The binder covers a mostly helical surface of a DUF2624 domain-containing protein from Eubacterium, where hydrophobic side chains lie among charged and polar ones. The structures and binding effects described here are all computed, and none is measured.

Target sequence: MENNIDDILKDKAFDCMDDKNKQELKELCIKMQGKSVEEALPFLMSYSGRLKNSKCTKSEKQAIIKILLSQLNDNERKQIMKFLKIMGM

Starting binder, a 92-residue minibinder: SDEELAEIAEKNLDEVLDEIEEELEEGELDEELVEEAMFLAVFVFLLKTGDEEIAKRGAKMPAEDALLFFARKLGNRRLARVARRIIRRRRA

Structure prediction before any mutation:
């Protein structure tokens, strides 16, 4: 249950995304809720690769990544954050 | 643990490589799959070695070049073979 994801997506940090992309992010957030890093890894790698090549600024990409990782219930988030920084995000 | 996460990442990489090989035989290749494979290869390398400098170097390469780079570092013959097919396709 993520009642405020619609409100978060109204923030200007997400203006680089059209409505289709915002809906996709919302659905991904719901899918990732409460999962471990291991369970979410395919979704994270697929989405992160697409995000890297998007028109979003680095700051916008970081905001999107933080929202995605906040859905996880796992202490391995630090490993993913470190990795994504290495990838230029 | 890093070892457990690396094993899962390697399994995911193999699954993405399966999809890439299938698309190559059909004459199509989704660039997003190649990027996903590259992200997984970097992640596997970083988890197994901890070498951030080498990981950064490979991450700056075009995806197909990075795949071959990490395949050689990891000793992953399948990954090297798939990477060479992608590179050859892009030259043609």
């Amino acid at each position: 249950m993520e009642n405020n994801i619609d409100d978060i997506l109204k923030d200007k940090a997400f203006d680089c995304m059209d409505d289709k992309n915002k809906q996709e992010l919302k659905e991904l957030c719901i899918k990732m809720q409460g999962k471990s890093v291991e369970e979410a890894l395919p979704f994270l790698m697929s989405y992160s690769g697409r995000l890297k090549n998007s028109k979003c600024t680095k700051s916008e990409k970081q905001a999107i990544i933080k929202i995605l990782l906040s859905q996880l219930n796992d202490n391995e988030r630090k490993q993913i954050m470190k990795f994504l920084k290495i990838m230029g995000m | 643990s890093d070892e457990e996460l690396a094993e899962i990442a390697e399994k995911n990489l193999d699954e993405v490589l399966d999809e890439i090989e299938e698309e190559l035989e059909e004459g199509e290749l989704d660039e997003e799959l190649v990027e996903e494979a590259m992200f997984l290869a970097v992640f596997v390398f970083l988890l197994k070695t901890g070498d951030e400098e080498i990981a950064k170097r490979g991450a700056k390469m075009p995806a197909e070049d990075a795949l071959l780079f990490f395949a050689r570092k990891l000793g992953n013959r399948r990954l090297a073979r798939v990477a060479r097919r992608i590179i050859r396709r892009r030259r043609a």

Every substitution is in the binder. Each variant is built on and compared with the reference, the best design so far, which at first is the starting binder.

## Variant 1: Phe43Trp, Lys56Phe

Phe43, on helix 2, rests against the target's Leu41, Met45, Ile80 and Phe83, while Lys56, on helix 3, touches its Ile86. All told, this variant is predicted to bind much more weakly. No reliable binding arrangement emerges. Tryptophan may be too large for the site, although either substitution could be responsible.

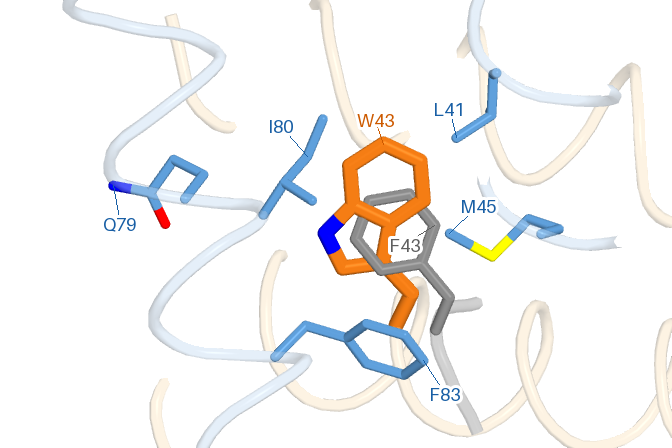
Phe43Trp near target Leu41, Met45, Ile80 and Phe83, with the old side chain gray, the new one orange and target residues blue. Only one of the repeated predictions is pictured each time, with dashes for its possible hydrogen bonds; some don't hold up in repeat predictions, and the text doesn't count them.

## Variant 2: Leu5Glu, Glu32Arg

Leu5, on helix 1, lies against target Val37 and Glu38, and Glu32, on helix 2, against target Arg50. Here the computed binding is far weaker than the reference's, with no dependable placement. Each substitution puts a charge beside a like one, so repulsion is a plausible cause.

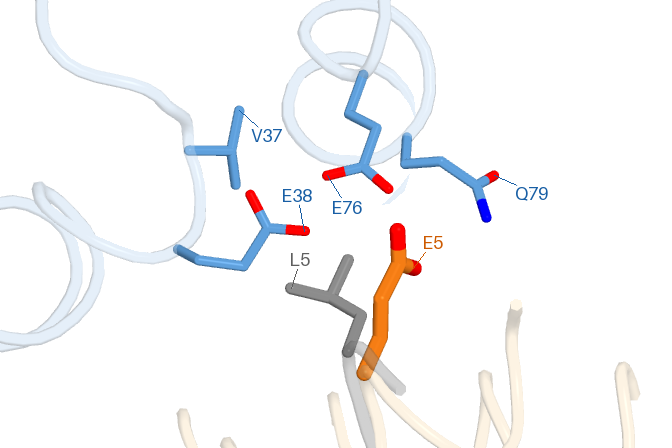
Leu5Glu, overlaid on the reference's pose, near target Val37 and Glu38.

## Variant 3: Asp2Glu, Glu35Met, Phe45Tyr

Asp2 hydrogen-bonds to target Gln79, Glu35 grazes target Asn53, and Phe45 has no lasting target contact. These substitutions are expected to leave the binder holding more tightly, and the variant becomes the reference.

Glu2 keeps the hydrogen bond, Tyr45 stays out of contact, and Met35 settles against target Gly49. Glycine leaves exposed backbone that a flexible, nonpolar methionine can cover, which may contribute to the gain.

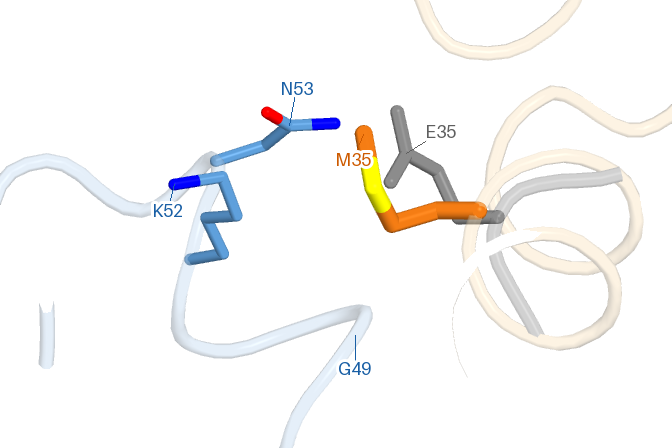
Glu35Met near target Gly49, Lys52 and Asn53.

## Variant 4: Asn12Glu, Met35Glu, Phe43Ile

Asn12 touches target Pro42, Met35 covers target Gly49, and Phe43 sits among the target's Leu41, Met45, Ile80 and Phe83. Overall, the variant is predicted to bind far more weakly, and its position is unresolved. The starting binder docks with Glu35, so suspicion falls more on the other two. Isoleucine may underfill a site that tryptophan overfills.

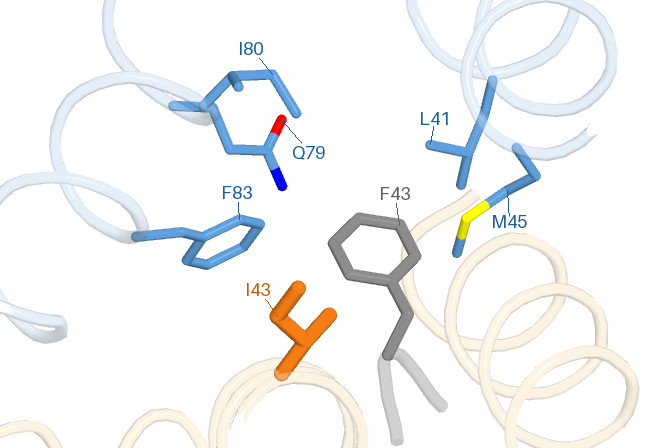
Phe43Ile near target Leu41, Met45, Ile80 and Phe83.

## Variant 5: Ala9Val, Val42Ile, Glu52Asn

Ala9 brushes target Leu41, and Val42 meets target Phe83 and Met87. Glu52, on helix 3, lies against target Ile86 and Lys82, forming a salt bridge with the lysine. Modelled binding falls well below the reference's, without a trustworthy complex. Neutral asparagine cannot form that bridge, though crowding by the enlarged side chains is also possible.

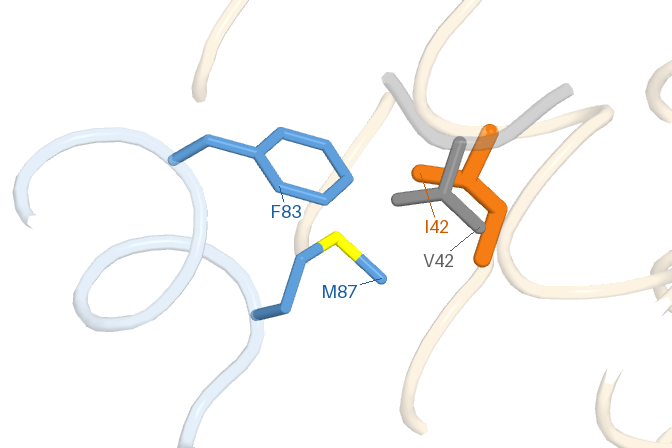
Val42Ile near target Phe83 and Met87.

## Variant 6: Glu32Ala, Phe39Asp

Glu32 neighbors target Arg50. Phe39 reaches across the site, touching the target's Met45, Ser48, Gly49, Lys52, Phe83, Met87 and Met89. This pair is expected to loosen binding greatly, and no convincing arrangement appears. Burying a small, charged aspartate in largely nonpolar surroundings should be costly, and Ala32 also gives up a favorable charge.

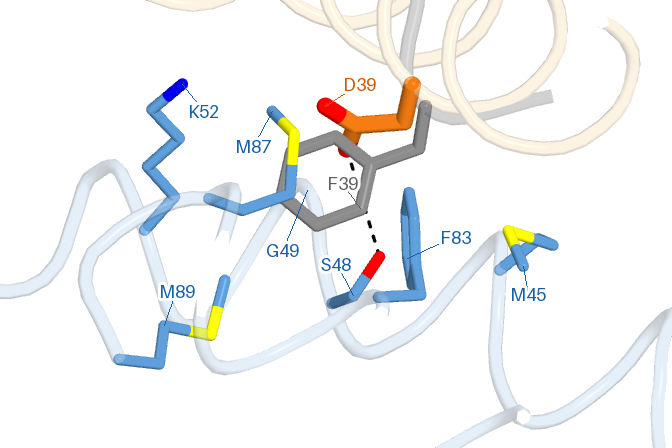
Phe39Asp near target Met45, Phe83, Met87 and Met89.

## Variant 7: Glu36Leu, Ala55Gly

Glu36 lies over target Met45 and Ser46, while Ala55 only skims target Ile86. On balance, the variant is predicted to bind more weakly.

Both new residues keep those contacts, but binder Asn12 leaves target Pro42. The contacts offer little explanation. Glycine might destabilize helix 3, or leucine might suit the polar serine less well.

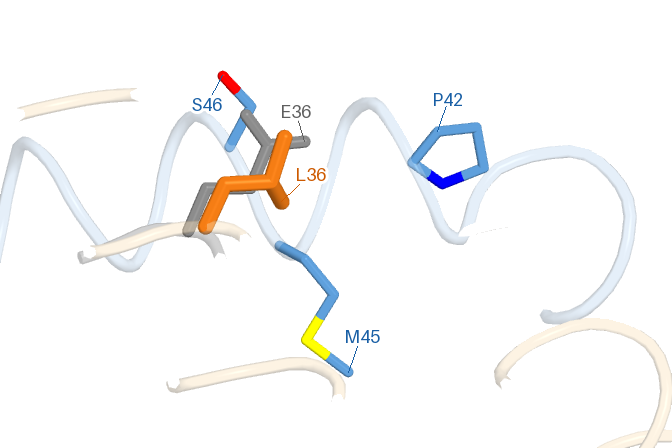
Glu36Leu near target Pro42, Met45 and Ser46.

## Variant 8: Leu40Tyr, Val44Ile

Both positions are on helix 2, where Leu40 touches target Met45 and Val44 has no persistent partner on the target. Computed binding is stronger than the reference's, so both substitutions are carried forward.

Tyr40 keeps Met45 and also reaches target Leu41, while Ile44 remains out of contact. The ring probably covers more hydrophobic surface, although it is not tested alone. Binder Asn12 again leaves target Pro42, so that contact seems dispensable.

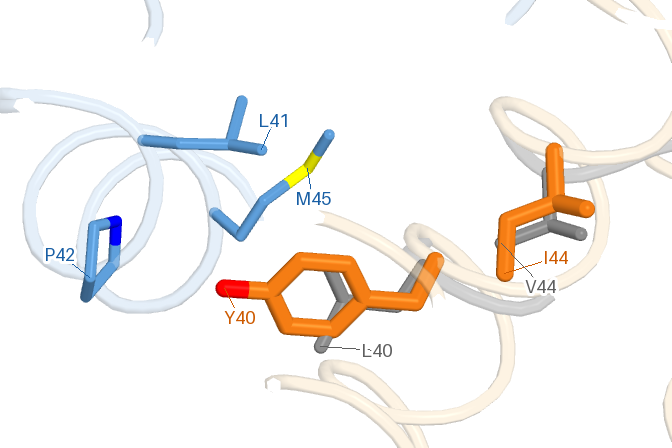
Leu40Tyr and Val44Ile, with target Leu41, Pro42 and Met45.

## Variant 9: Glu2Asp, Met35Glu

Glu2 now both hydrogen-bonds to target Gln79 and rests against it, and Met35 covers target Gly49. Restoring the starting residues is expected to leave the binder holding less tightly.

Asp2 retains only the hydrogen bond. Glu35 still touches Gly49 and gains a salt bridge with target Lys52. A new ion pair is thus no guarantee of improvement, perhaps because it fails to repay the cost of stripping water from the charges.

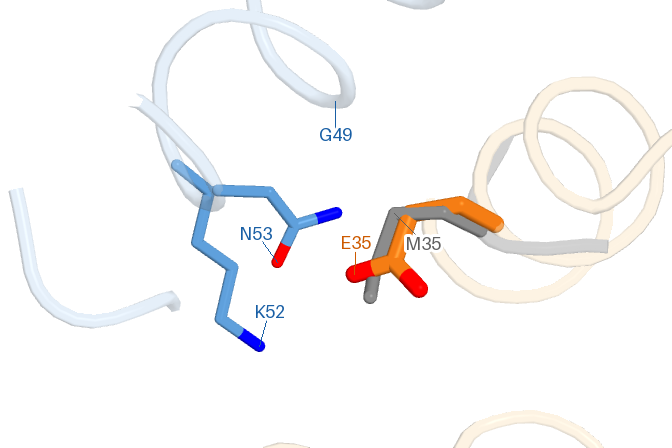
Met35Glu near target Gly49, Lys52 and Asn53.

## Variant 10: Met35Phe, Glu52Phe

Met35 lies on target Gly49, and Glu52 meets target Lys82 and Ile86. Taken together, the substitutions give much weaker predicted binding and an uncertain placement. A rigid ring may fit poorly where methionine can bend, and Phe52 cannot pair with the lysine's charge.

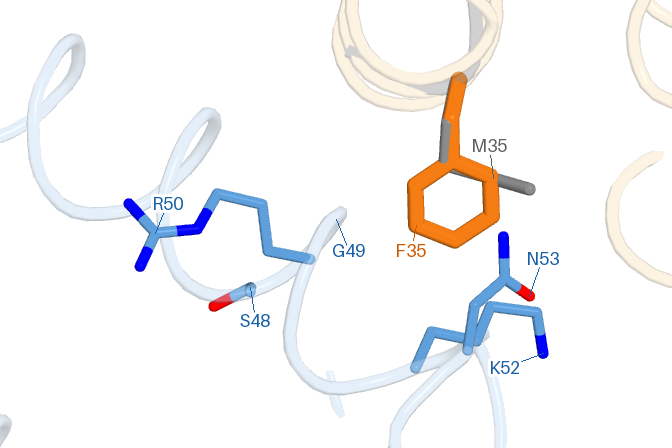
Met35Phe, overlaid on the reference's pose, near target Gly49, Lys52 and Asn53.

## Variant 11: Glu32Leu, Glu52Ile

These glutamates face the target's Arg50 and Lys82, respectively. The variant's modelled binding is far weaker than the reference's, with no credible docking. Nonpolar side chains could touch the carbon stems of those basic residues, but apparently that does not replace the lost charge attraction.

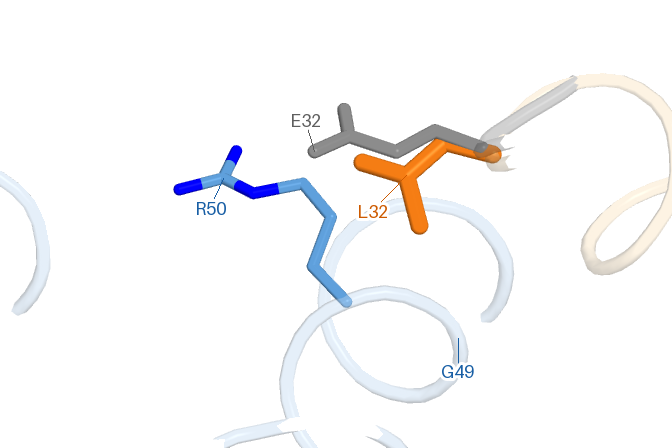
Glu32Leu, overlaid on the reference's pose, near target Gly49 and Arg50.

## Variant 12: Glu32Ala, Ala55Lys

Glu32 contacts target Arg50, and Ala55 sits just within reach of target Ile86. The pair is expected to weaken the binder's hold sharply, and the complex is poorly defined. Besides the lost acid, a long positive side chain arrives near the target's Lys82 and Lys85, where it may crowd or repel.

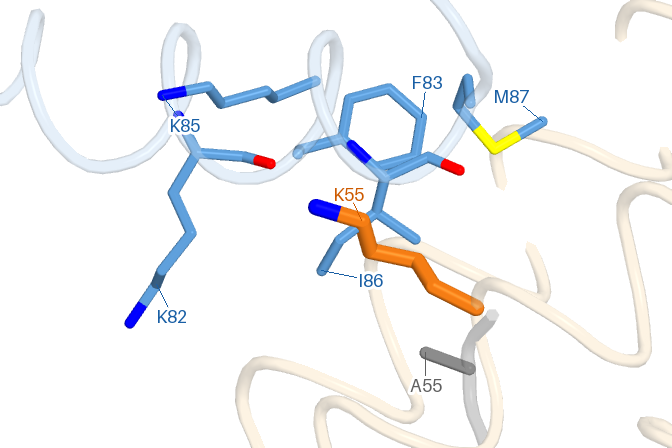
Ala55Lys, overlaid on the reference's pose, near target Lys82, Lys85 and Ile86.

## Variant 13: Glu2Pro, Glu52Ser

Glu2 hydrogen-bonds to target Gln79, and Glu52 pairs with target Lys82 while touching Ile86. All told, predicted binding is much weaker, and no reliable arrangement is found. Proline cannot supply that side-chain hydrogen bond, nor serine the salt bridge. The recurring losses suggest that Glu52 matters, although it never changes alone.

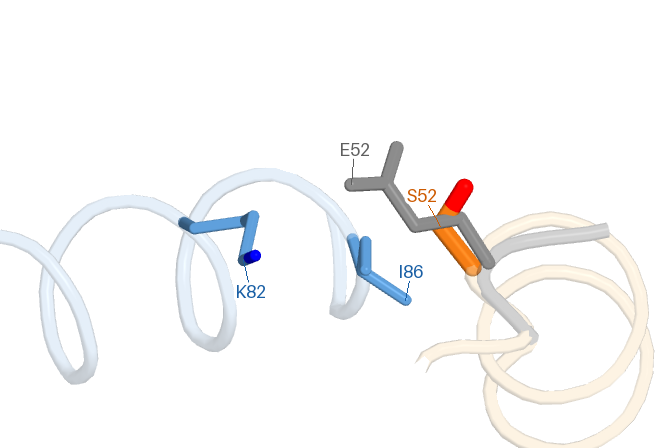
Glu52Ser, overlaid on the reference's pose, near target Lys82 and Ile86.

## Variant 14: Ser1Lys, Val42Ile

The backbone of Ser1 hydrogen-bonds to target Glu76, and Val42 rests on target Phe83 and Met87. Computed binding is about on par with that of the reference, which stays in place.

Lys1 forms salt bridges with target Glu38 and Glu76, and Ile42 keeps valine's partners. Elsewhere, gains and losses may cancel: binder Phe39 reaches target Leu84, and binder Met38 trades target Met87 for Lys52, while binder Leu5 leaves target Val37 and Glu2 packs less against Gln79. Ile42 is tolerated here, making it a less likely cause of the loss in variant 5.

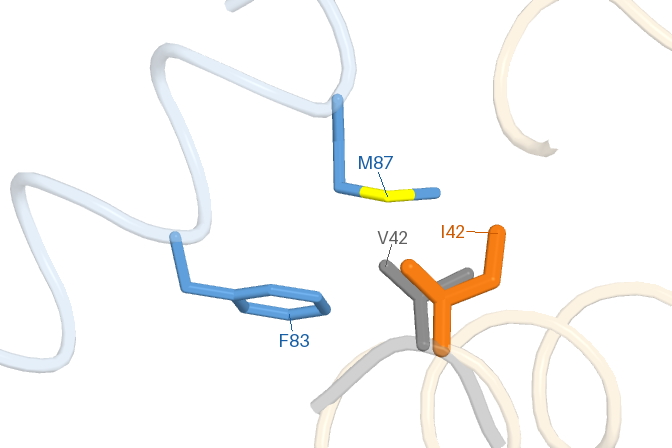
Val42Ile beside target Phe83 and Met87.

## Variant 15: Ser1His, Glu36Thr, Phe39Ile

Ser1 bonds to target Glu76, Glu36 covers target Met45 and Ser46, and Phe39 spans the site from target Met45 to Met89. These substitutions are expected to leave the binder far less tightly bound.

His1 hydrogen-bonds to Glu76, Thr36 keeps both partners, and binder Glu4 no longer sits near the like-charged target Glu38. Ile39, however, retains only target Met45, Ser48 and Phe83, losing Gly49, Lys52, Met87 and Met89. That shrunken reach is the likeliest cause, suggesting that hydrophobicity alone is insufficient here.

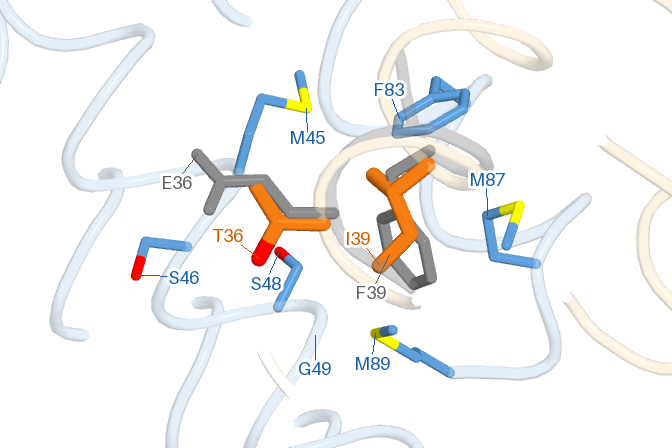
Phe39Ile and Glu36Thr near target Met45, Ser46, Phe83 and Met87.

## Variant 16: Ile8Val, Leu67Ala

Ile8, on helix 1, touches target Glu38, while Leu67, on helix 4, has no steady contact with the target. Overall, the variant is predicted to bind more strongly and becomes the reference.

Val8 still touches Glu38, Ala67 stays off the interface, and binder Met35 now also reaches target Lys52. The smaller side chains may let the helices settle differently, but the contacts do not clearly explain the gain.

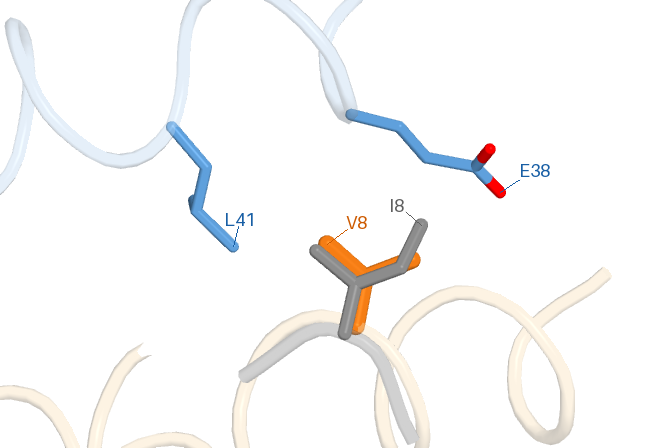
Ile8Val near target Glu38 and Leu41.

## What the target wants

The best design is variant 16, carrying Asp2Glu, Ile8Val, Glu35Met, Leu40Tyr, Val44Ile, Phe45Tyr and Leu67Ala. Its interface is confidently modelled, and its predicted binding is far stronger than the starting binder's.

Final sequence: SEEELAEVAEKNLDEVLDEIEEELEEGELDEELVMEAMFYAVFIYLLKTGDEEIAKRGAKMPAEDAALFFARKLGNRRLARVARRIIRRRRA

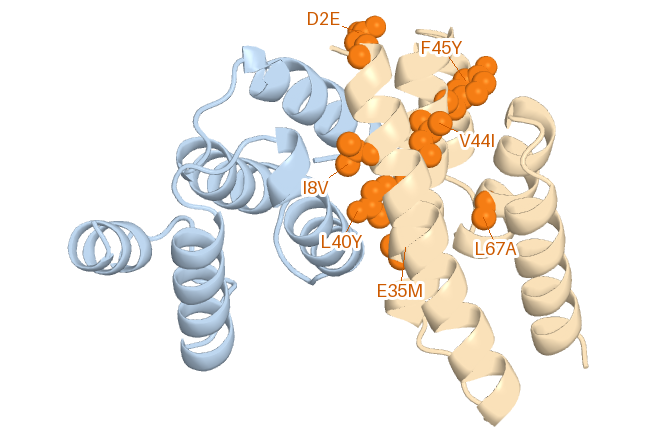
The final complex, with the target pale blue, the binder pale orange and side chains that differ from the start as orange spheres.

The predictions favor a hydrophobic face on binder helix 2. Phe39 and Phe43 span the target's Met45 and Phe83, with Tyr40 reaching its Leu41 and flexible Met35 covering its Gly49. Binder Met38, Val42, Leu46 and Ala59 complete the cover over target Phe83, Ile86 and Met87, and position 42 appears to accept isoleucine too.

At the edges, they favor keeping binder Glu32 by target Arg50, Glu52 by target Lys82 and Glu36 over target Met45 and Ser46, with nonpolar Leu5 and Val8 against target Glu38.

They argue against replacing either central phenylalanine, removing those flanking acids, placing like charges together, or substituting glycine or lysine for binder Ala55. Extra salt bridges bring no evident predicted benefit. Because every variant combines substitutions, each of these preferences remains an inference.